The binder covers a surface of loops and neighboring strands on a glyoxalase/bleomycin resistance protein/dioxygenase superfamily protein from Thermoactinomycetaceae. Aromatic side chains lie there among charged and polar ones.

Target sequence: MIQVHFSHLDYNVADLEEALSFYKPLMAFLGFQMEVRQPEWVLFGNGRMKLCLVQCEERYRDAGFHRKRPGLNHIAFQADSAVAVDQVADFLRQRGISLLYDSPGNFDSQREYYAVFFEDPFRLKLEVVYSPDYL

Starting minibinder, 92 residues: GLVKKLKKIMEKQFKGLEPFVIVKRPSENKIVIEVKMNIEPEEIPETEKAVDKSLEKLKKEMPDYKVTAKKDVKELKNGGINYFVDFILEKK

Modelled complex:
Amino acid sequence: MIQVHFSHLDYNVADLEEALSFYKPLMAFLGFQMEVRQPEWVLFGNGRMKLCLVQCEERYRDAGFHRKRPGLNHIAFQADSAVAVDQVADFLRQRGISLLYDSPGNFDSQREYYAVFFEDPFRLKLEVVYSPDYL
Amino acid sequence: GLVKKLKKIMEKQFKGLEPFVIVKRPSENKIVIEVKMNIEPEEIPETEKAVDKSLEKLKKEMPDYKVTAKKDVKELKNGGINYFVDFILEKK
């Protein structure tokens, strides 16, 4: 039986420089390093997975992103503790980033699921969650 | 059980609005159903209808309880609308 792991995600953004203003400090705070910076794409890694931001070509920009259309609803990162989730929330608030659902809070009735939700500049939903039994 | 039933009812009532539904029992005589959504402005009429229908559904399903709703609605700078409703059930 072969086994695989989630390796990387390439995410096309409308404006790479706008994306970097948001993701560079956030990804560093979440423990990622910027591994590659090119004019049209940037790669972040933490030794376990990678996120690549890719500049969308002009001819495809007008369609826009919306998380309720077919495609990507959100991305979640798992934290090691509820304190880490609170620290992410504080980081976001200090930068004027609105938190969805009045998070952080517990978002599951049956298991520990302490999460903060927010959006990037293009309204992709992002989540950082402590849920030790989730995986 | 009762918690799972109430959660399923609310998820159905708010289908399409991606609700987070948490059912709490703060006391033997009180149930609070928290429904948290982030919606677009054009979804407000649909959401308001879902709240009204949910009140009627809960009164029917839980006849021994007085059912009220408490809304908390906040427009976010760049994140749509945080639309929260708590359905408060208190035993008669």

All structures and effects described here come from computation, not experiment. Each round makes substitutions in the baseline, the best binder so far, and only an improvement is carried forward.

## Round 1: Ile22 and Lys36

Isoleucine 22, against target Phe107 and Asp108, changes to histidine, and lysine 36, grazing target Tyr101 and Phe107, to glutamate. The pair is predicted to destabilize the complex greatly. No reliable pose emerges, but these strand positions may need nonpolar carbon beside the target's rings.

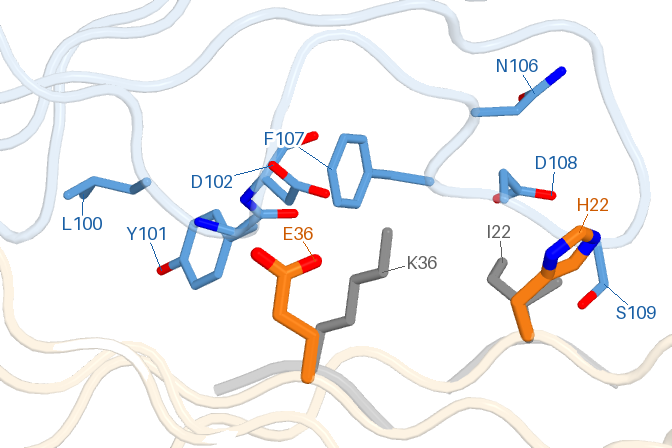
Isoleucine 22 to histidine and lysine 36 to glutamate, overlaid on the baseline pose, with old side chains gray, new ones orange and target residues, including Tyr101 and Phe107, blue. These views use one predicted model apiece and draw its polar contacts as dashes; only those that persist from model to model count as bonds in the text.

## Round 2: Leu76 and Asn78

Leucine 76, a strand residue resting on target Ser98, changes to lysine, and loop asparagine 78, skimming target Glu119 and Arg123, to histidine. Destabilization is predicted. The binder's placement is too uncertain to show why.

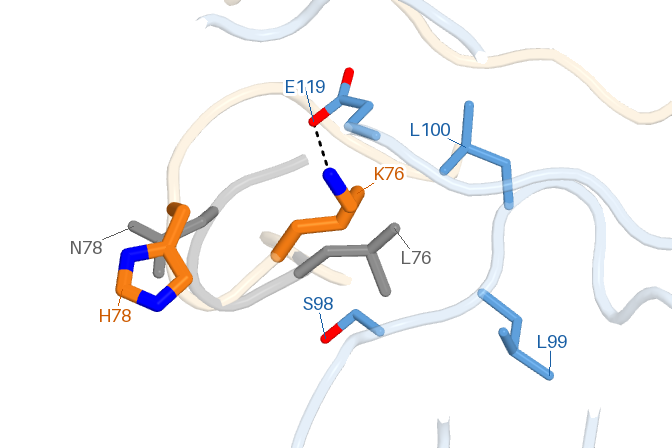
Leucine 76 to lysine and asparagine 78 to histidine, with target Ser98 and Glu119.

## Round 3: Glu18 and Gly79

Loop glutamate 18, hydrogen-bonded to target Asn73, changes to aspartate, and glycine 79, near target Glu119 and Arg123, to isoleucine. The complex is predicted to be strongly destabilized. Without a dependable pose, shorter reach and added bulk are only possible causes.

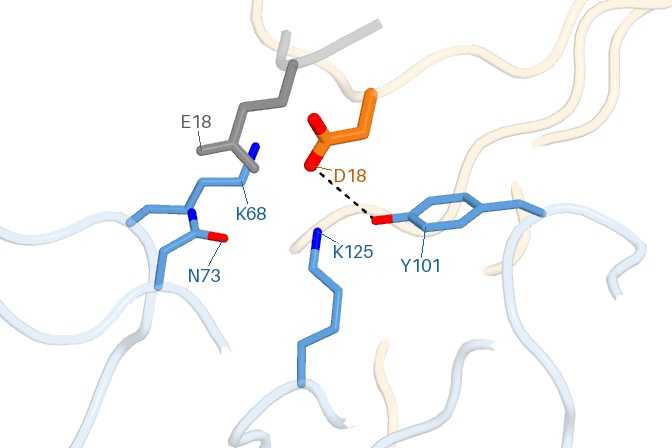
Glutamate 18 to aspartate, with target Lys68 and Asn73.

## Round 4: Phe20 and Lys77

Phenylalanine 20, on the first strand against target Tyr101, Phe107 and Phe117, changes to aspartate, and loop lysine 77, brushing target Ser98, to arginine. A large destabilization is predicted. The pose is unresolved, though a carboxylate probably suits this aromatic patch poorly.

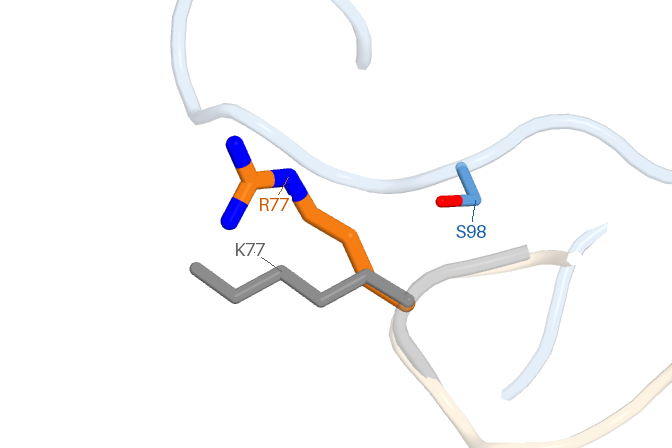
Lysine 77 to arginine, overlaid on the baseline pose, with target Ser98.

## Round 5: Phe20 and Asn82

Phenylalanine 20 changes to tyrosine at the aromatic patch, and asparagine 82 to leucine. The asparagine touches target Leu100 and hydrogen-bonds to the backbone of target Leu99 and Tyr101. These substitutions are predicted to destabilize the complex severely. No trustworthy pose results, but leucine's inability to form side-chain hydrogen bonds may contribute.

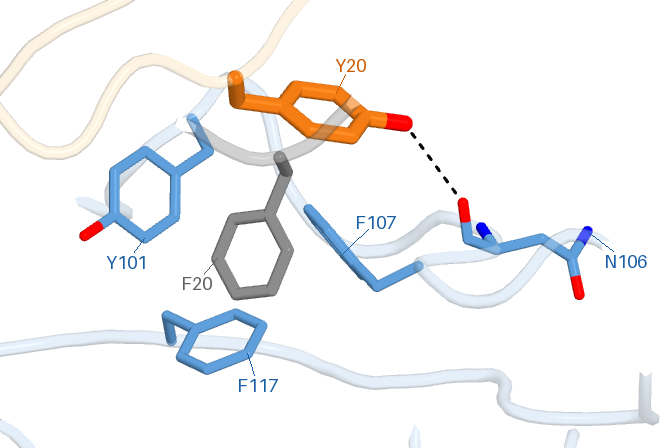
Phenylalanine 20 to tyrosine, with target Tyr101, Phe107 and Phe117.

## Round 6: Phe20 and Leu76

Phenylalanine 20 to tyrosine returns at the patch, now with leucine 76 to tyrosine beside target Ser98. This is predicted to destabilize the complex. Tyr20 keeps the aromatic packing, while Tyr76 retains target Ser98, reaches Leu100 and hydrogen-bonds to the Leu99 backbone. These contacts do not explain the loss.

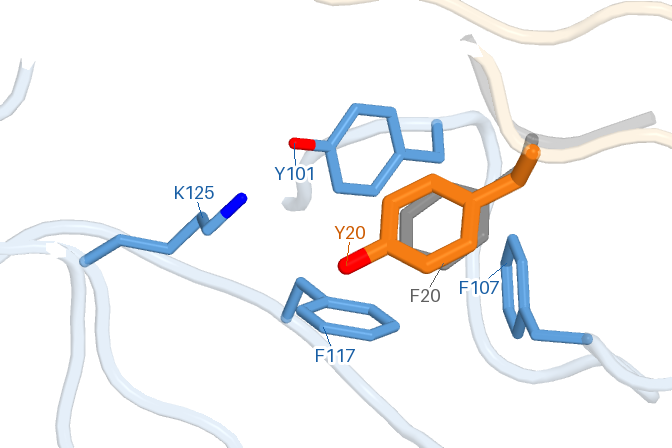
Phenylalanine 20 to tyrosine, with target Tyr101, Phe107, Phe117 and Lys125.

## Round 7: Lys4 and Lys7

In the first helix, lysine 4 changes to arginine and lysine 7 to glutamate; neither lysine contacts the target steadily. The pair is predicted to stabilize the complex and joins the baseline. Glu7 hydrogen-bonds to target Ser109, possibly anchoring the helix, while Arg4 has no lasting partner. Binder Asn38 gains packing with target Leu100, and binder Ile22 loses it with target Asp108. Neither substitution can be credited alone.

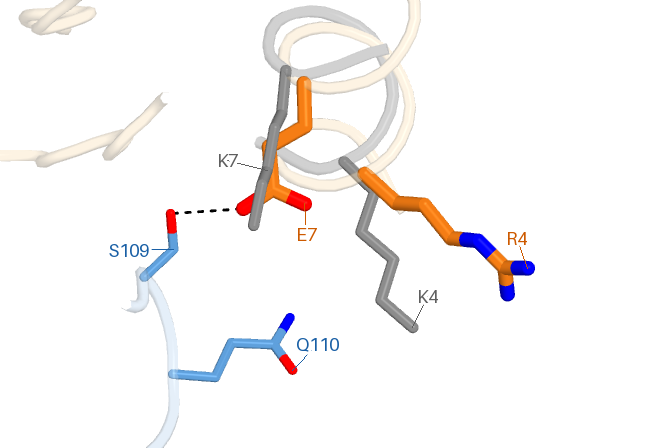
Lysine 4 to arginine and lysine 7 to glutamate, with target Ser109 and Gln110.

## Round 8: Glu18 and Gly80

Glutamate 18, contacting target Lys68 and Asn73, changes to aspartate, and glycine 80, grazing target Arg123, to phenylalanine. Predicted stability falls sharply. Asp18 instead pairs with target Lys125, and Phe80 lies against target Arg123, which loses its salt bridge to binder Glu40. The new contacts apparently cannot replace the old.

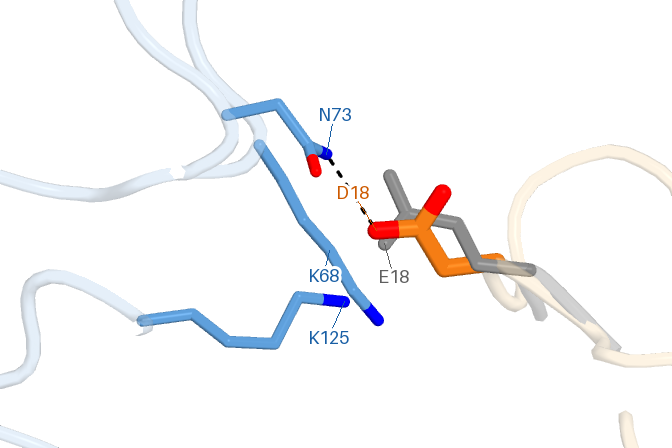
Glutamate 18 to aspartate, with target Lys68, Asn73 and Lys125.

## Round 9: Glu7 and Val21

Glutamate 7, hydrogen-bonded to target Ser109, changes to tyrosine, and valine 21, brushing that serine, to glutamine. Strong destabilization is predicted. Both contacts persist and binder Ile22 regains target Asp108, leaving the cause unclear.

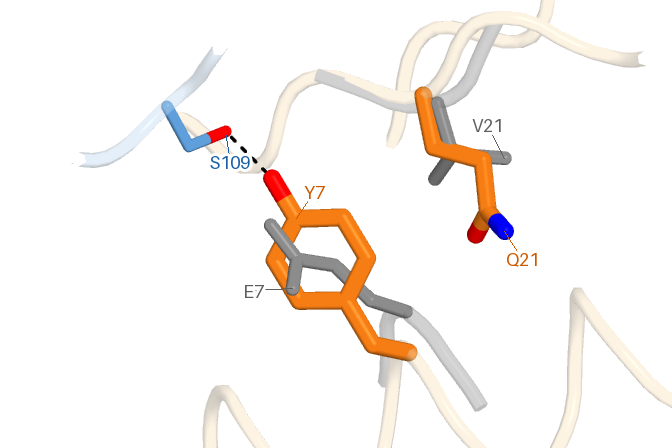
Glutamate 7 to tyrosine and valine 21 to glutamine, with target Ser109.

## Round 10: Met37 and Phe84

Methionine 37, grazing target Tyr101, changes to leucine, and phenylalanine 84, on the fourth strand against target Tyr101 and Asp102, to asparagine. Together they are predicted to stabilize the complex greatly, and both enter the baseline.

Leu37 remains marginal, whereas Asn84 hydrogen-bonds to the backbone of target Tyr101. Binder Lys36 and Asn82 gain packing with target Phe107 and Tyr101, respectively, although binder Asp72 nears the like-charged target Asp102. An amide may suit this backbone better than a ring does, but its effect is not isolated.

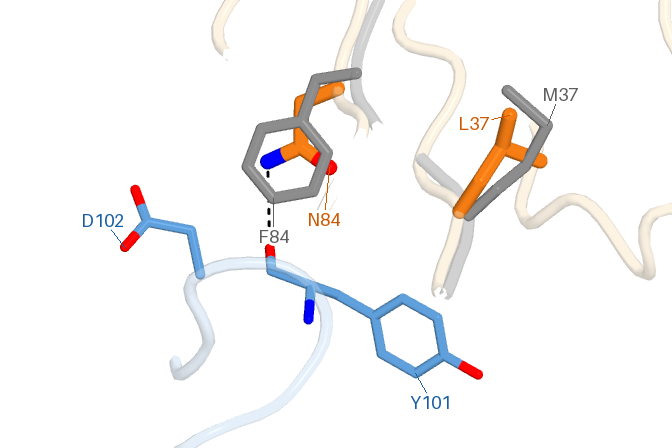
Methionine 37 to leucine and phenylalanine 84 to asparagine, with target Tyr101 and Asp102.

## Round 11: Glu7 and Asn78

Glutamate 7 changes to tyrosine and asparagine 78 to isoleucine; the old residues hydrogen-bond to target Ser109 and Glu119, respectively. The predicted complex is much less stable. Tyr7 makes no steady contact, and Ile78 bonds through its backbone to target Ser98. Losing the side-chain hydrogen bonds is a plausible cause.

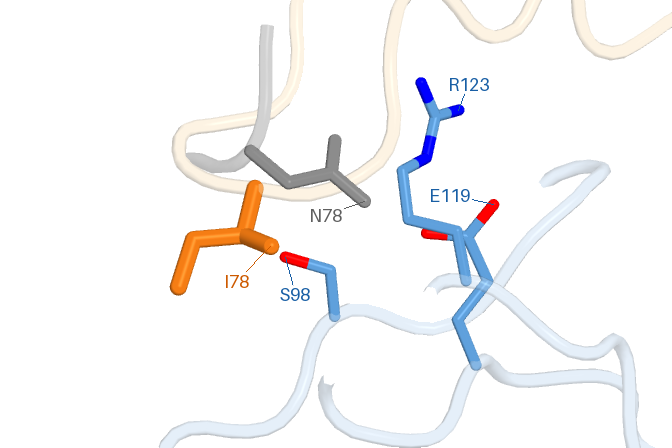
Asparagine 78 to isoleucine, with target Ser98, Glu119 and Arg123.

## Round 12: Lys5 and Asp52

Lysine 5 changes to phenylalanine and aspartate 52 to glutamate, at helical positions without persistent target contacts. Predicted stability is essentially unchanged, so the baseline stands. The new residues also stay off the interface, which probably explains the tolerance.

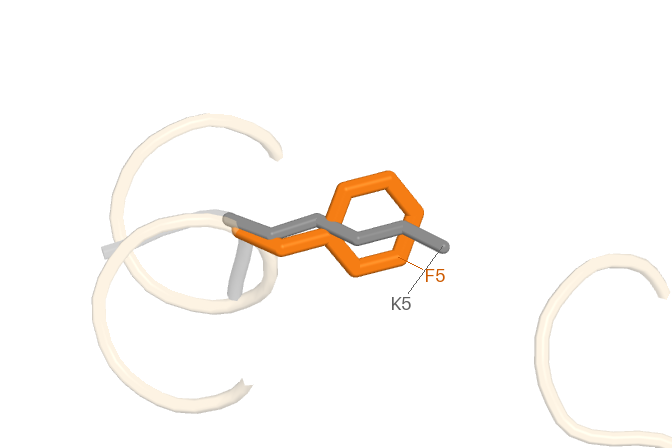
Lysine 5 to phenylalanine, with no target residue close enough to draw.

## Round 13: Lys74 and Leu76

On the third strand, lysine 74, salt-bridged to target Asp102, changes to glutamine, and leucine 76, against target Ser98, to alanine. The pair is predicted to destabilize the complex. Neutral Gln74 loses the bridge, small Ala76 hardly reaches the serine, and binder Asn82 loses packing with target Tyr101. Any of these losses could contribute.

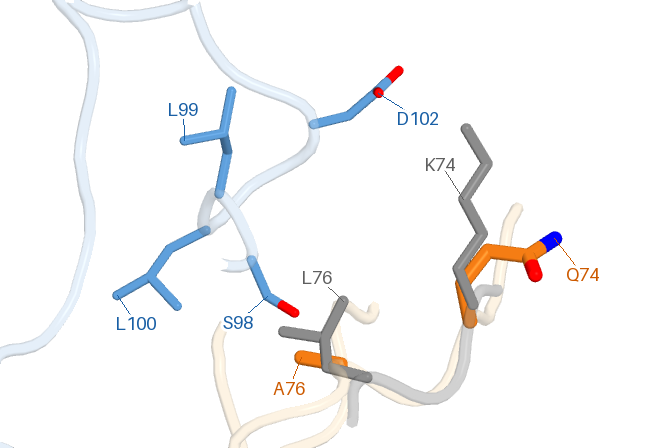
Lysine 74 to glutamine and leucine 76 to alanine, with target Ser98 and Asp102.

## Round 14: Phe20 and Lys77

Phenylalanine 20, at the aromatic patch, changes to glycine, and lysine 77, near target Ser98, to glutamate. Severe destabilization is predicted. Gly20 loses the patch, and Glu77 only skims target Gly96 and Ser98. Removing the ring probably leaves nonpolar surface uncovered.

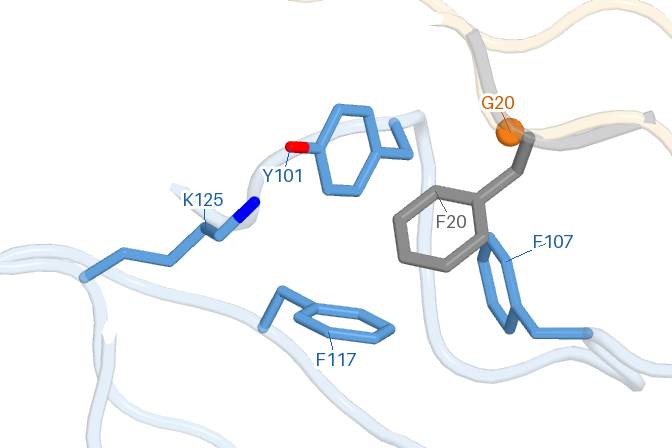
Phenylalanine 20 to glycine, with target Tyr101, Phe107 and Phe117.

## Round 15: Phe20 and Leu76

Phenylalanine 20 changes to valine at the same patch, and leucine 76, against target Ser98, to asparagine. This is predicted to destabilize the complex greatly. Asn76 keeps its contact, and the backbones of binder Asn38 and Lys77 gain hydrogen bonds to target Lys68 and Ser98. Val20 touches target Tyr101 and Phe107 but misses Phe117, suggesting that reach matters as well as hydrophobicity.

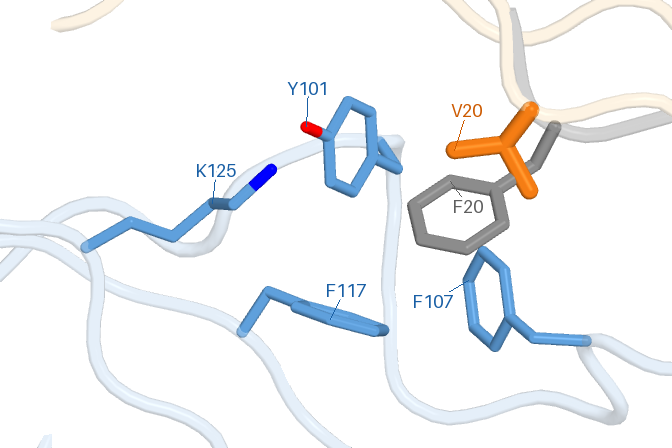
Phenylalanine 20 to valine, with target Tyr101, Phe107 and Phe117.

## Round 16: Leu37 and Glu43

Leucine 37, brushing target Tyr101, changes to tyrosine, and helical glutamate 43, salt-bridged to target Lys68, to aspartate. Predicted stability drops. Tyr37 remains peripheral, and Asp43 loses the bridge, probably because it is one methylene shorter.

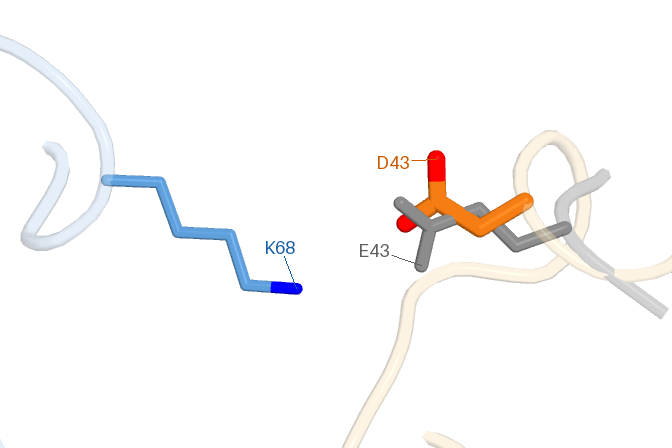
Glutamate 43 to aspartate, with target Lys68.

## Round 17: Asn38 and Lys77

Asparagine 38, which hydrogen-bonds to target Arg67 and touches target Tyr101, changes to aspartate, and lysine 77, grazing target Ser98, to histidine. The substitutions are predicted to destabilize the complex. His77 contacts target Ile97 and hydrogen-bonds with Ser98. Asp38 forms a salt bridge with target Arg67 and adds contacts with Lys68 and Leu100, but repulsion from nearby target Glu119 may outweigh these gains.

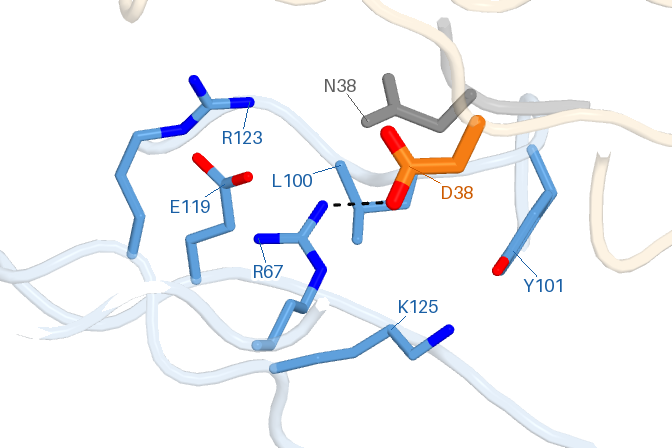
Asparagine 38 to aspartate, with target Arg67, Tyr101 and Glu119.

## The resulting design

The best design combines lysine 4 to arginine, lysine 7 to glutamate, methionine 37 to leucine and phenylalanine 84 to asparagine. Its interface is modeled confidently, and its complex is predicted to be far more stable than the starting one.

Final sequence: GLVRKLEKIMEKQFKGLEPFVIVKRPSENKIVIEVKLNIEPEEIPETEKAVDKSLEKLKKEMPDYKVTAKKDVKELKNGGINYNVDFILEKK

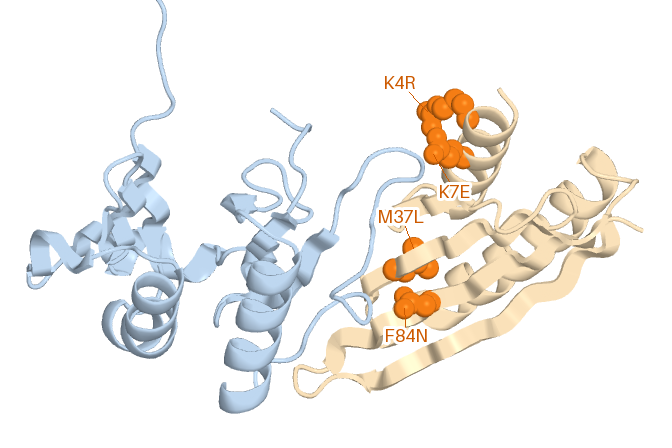
The final complex, with the target pale blue, the binder pale orange and substituted side chains as orange spheres.

The predictions favor phenylalanine at binder position 20, spanning target Tyr101, Phe107 and Phe117, with binder Ile22 and Lys36 packed alongside. They also favor small amides at positions 82 and 84 that hydrogen-bond to the target backbone at Leu99 and Tyr101. Around this center, the preferred binder pairs Glu40, Glu43 and Lys74 with target Arg123, Lys68 and Asp102, respectively, while its Glu7, Asn38 and Asn78 hydrogen-bond to target Ser109, Arg67 and Glu119.

Because substitutions come in pairs, individual preferences remain inferences. With that caution, the predictions argue against replacing binder Phe20 or Leu76, shortening Glu18 or Glu43, placing negative charge at position 38, or adding bulk at Gly79 and Gly80.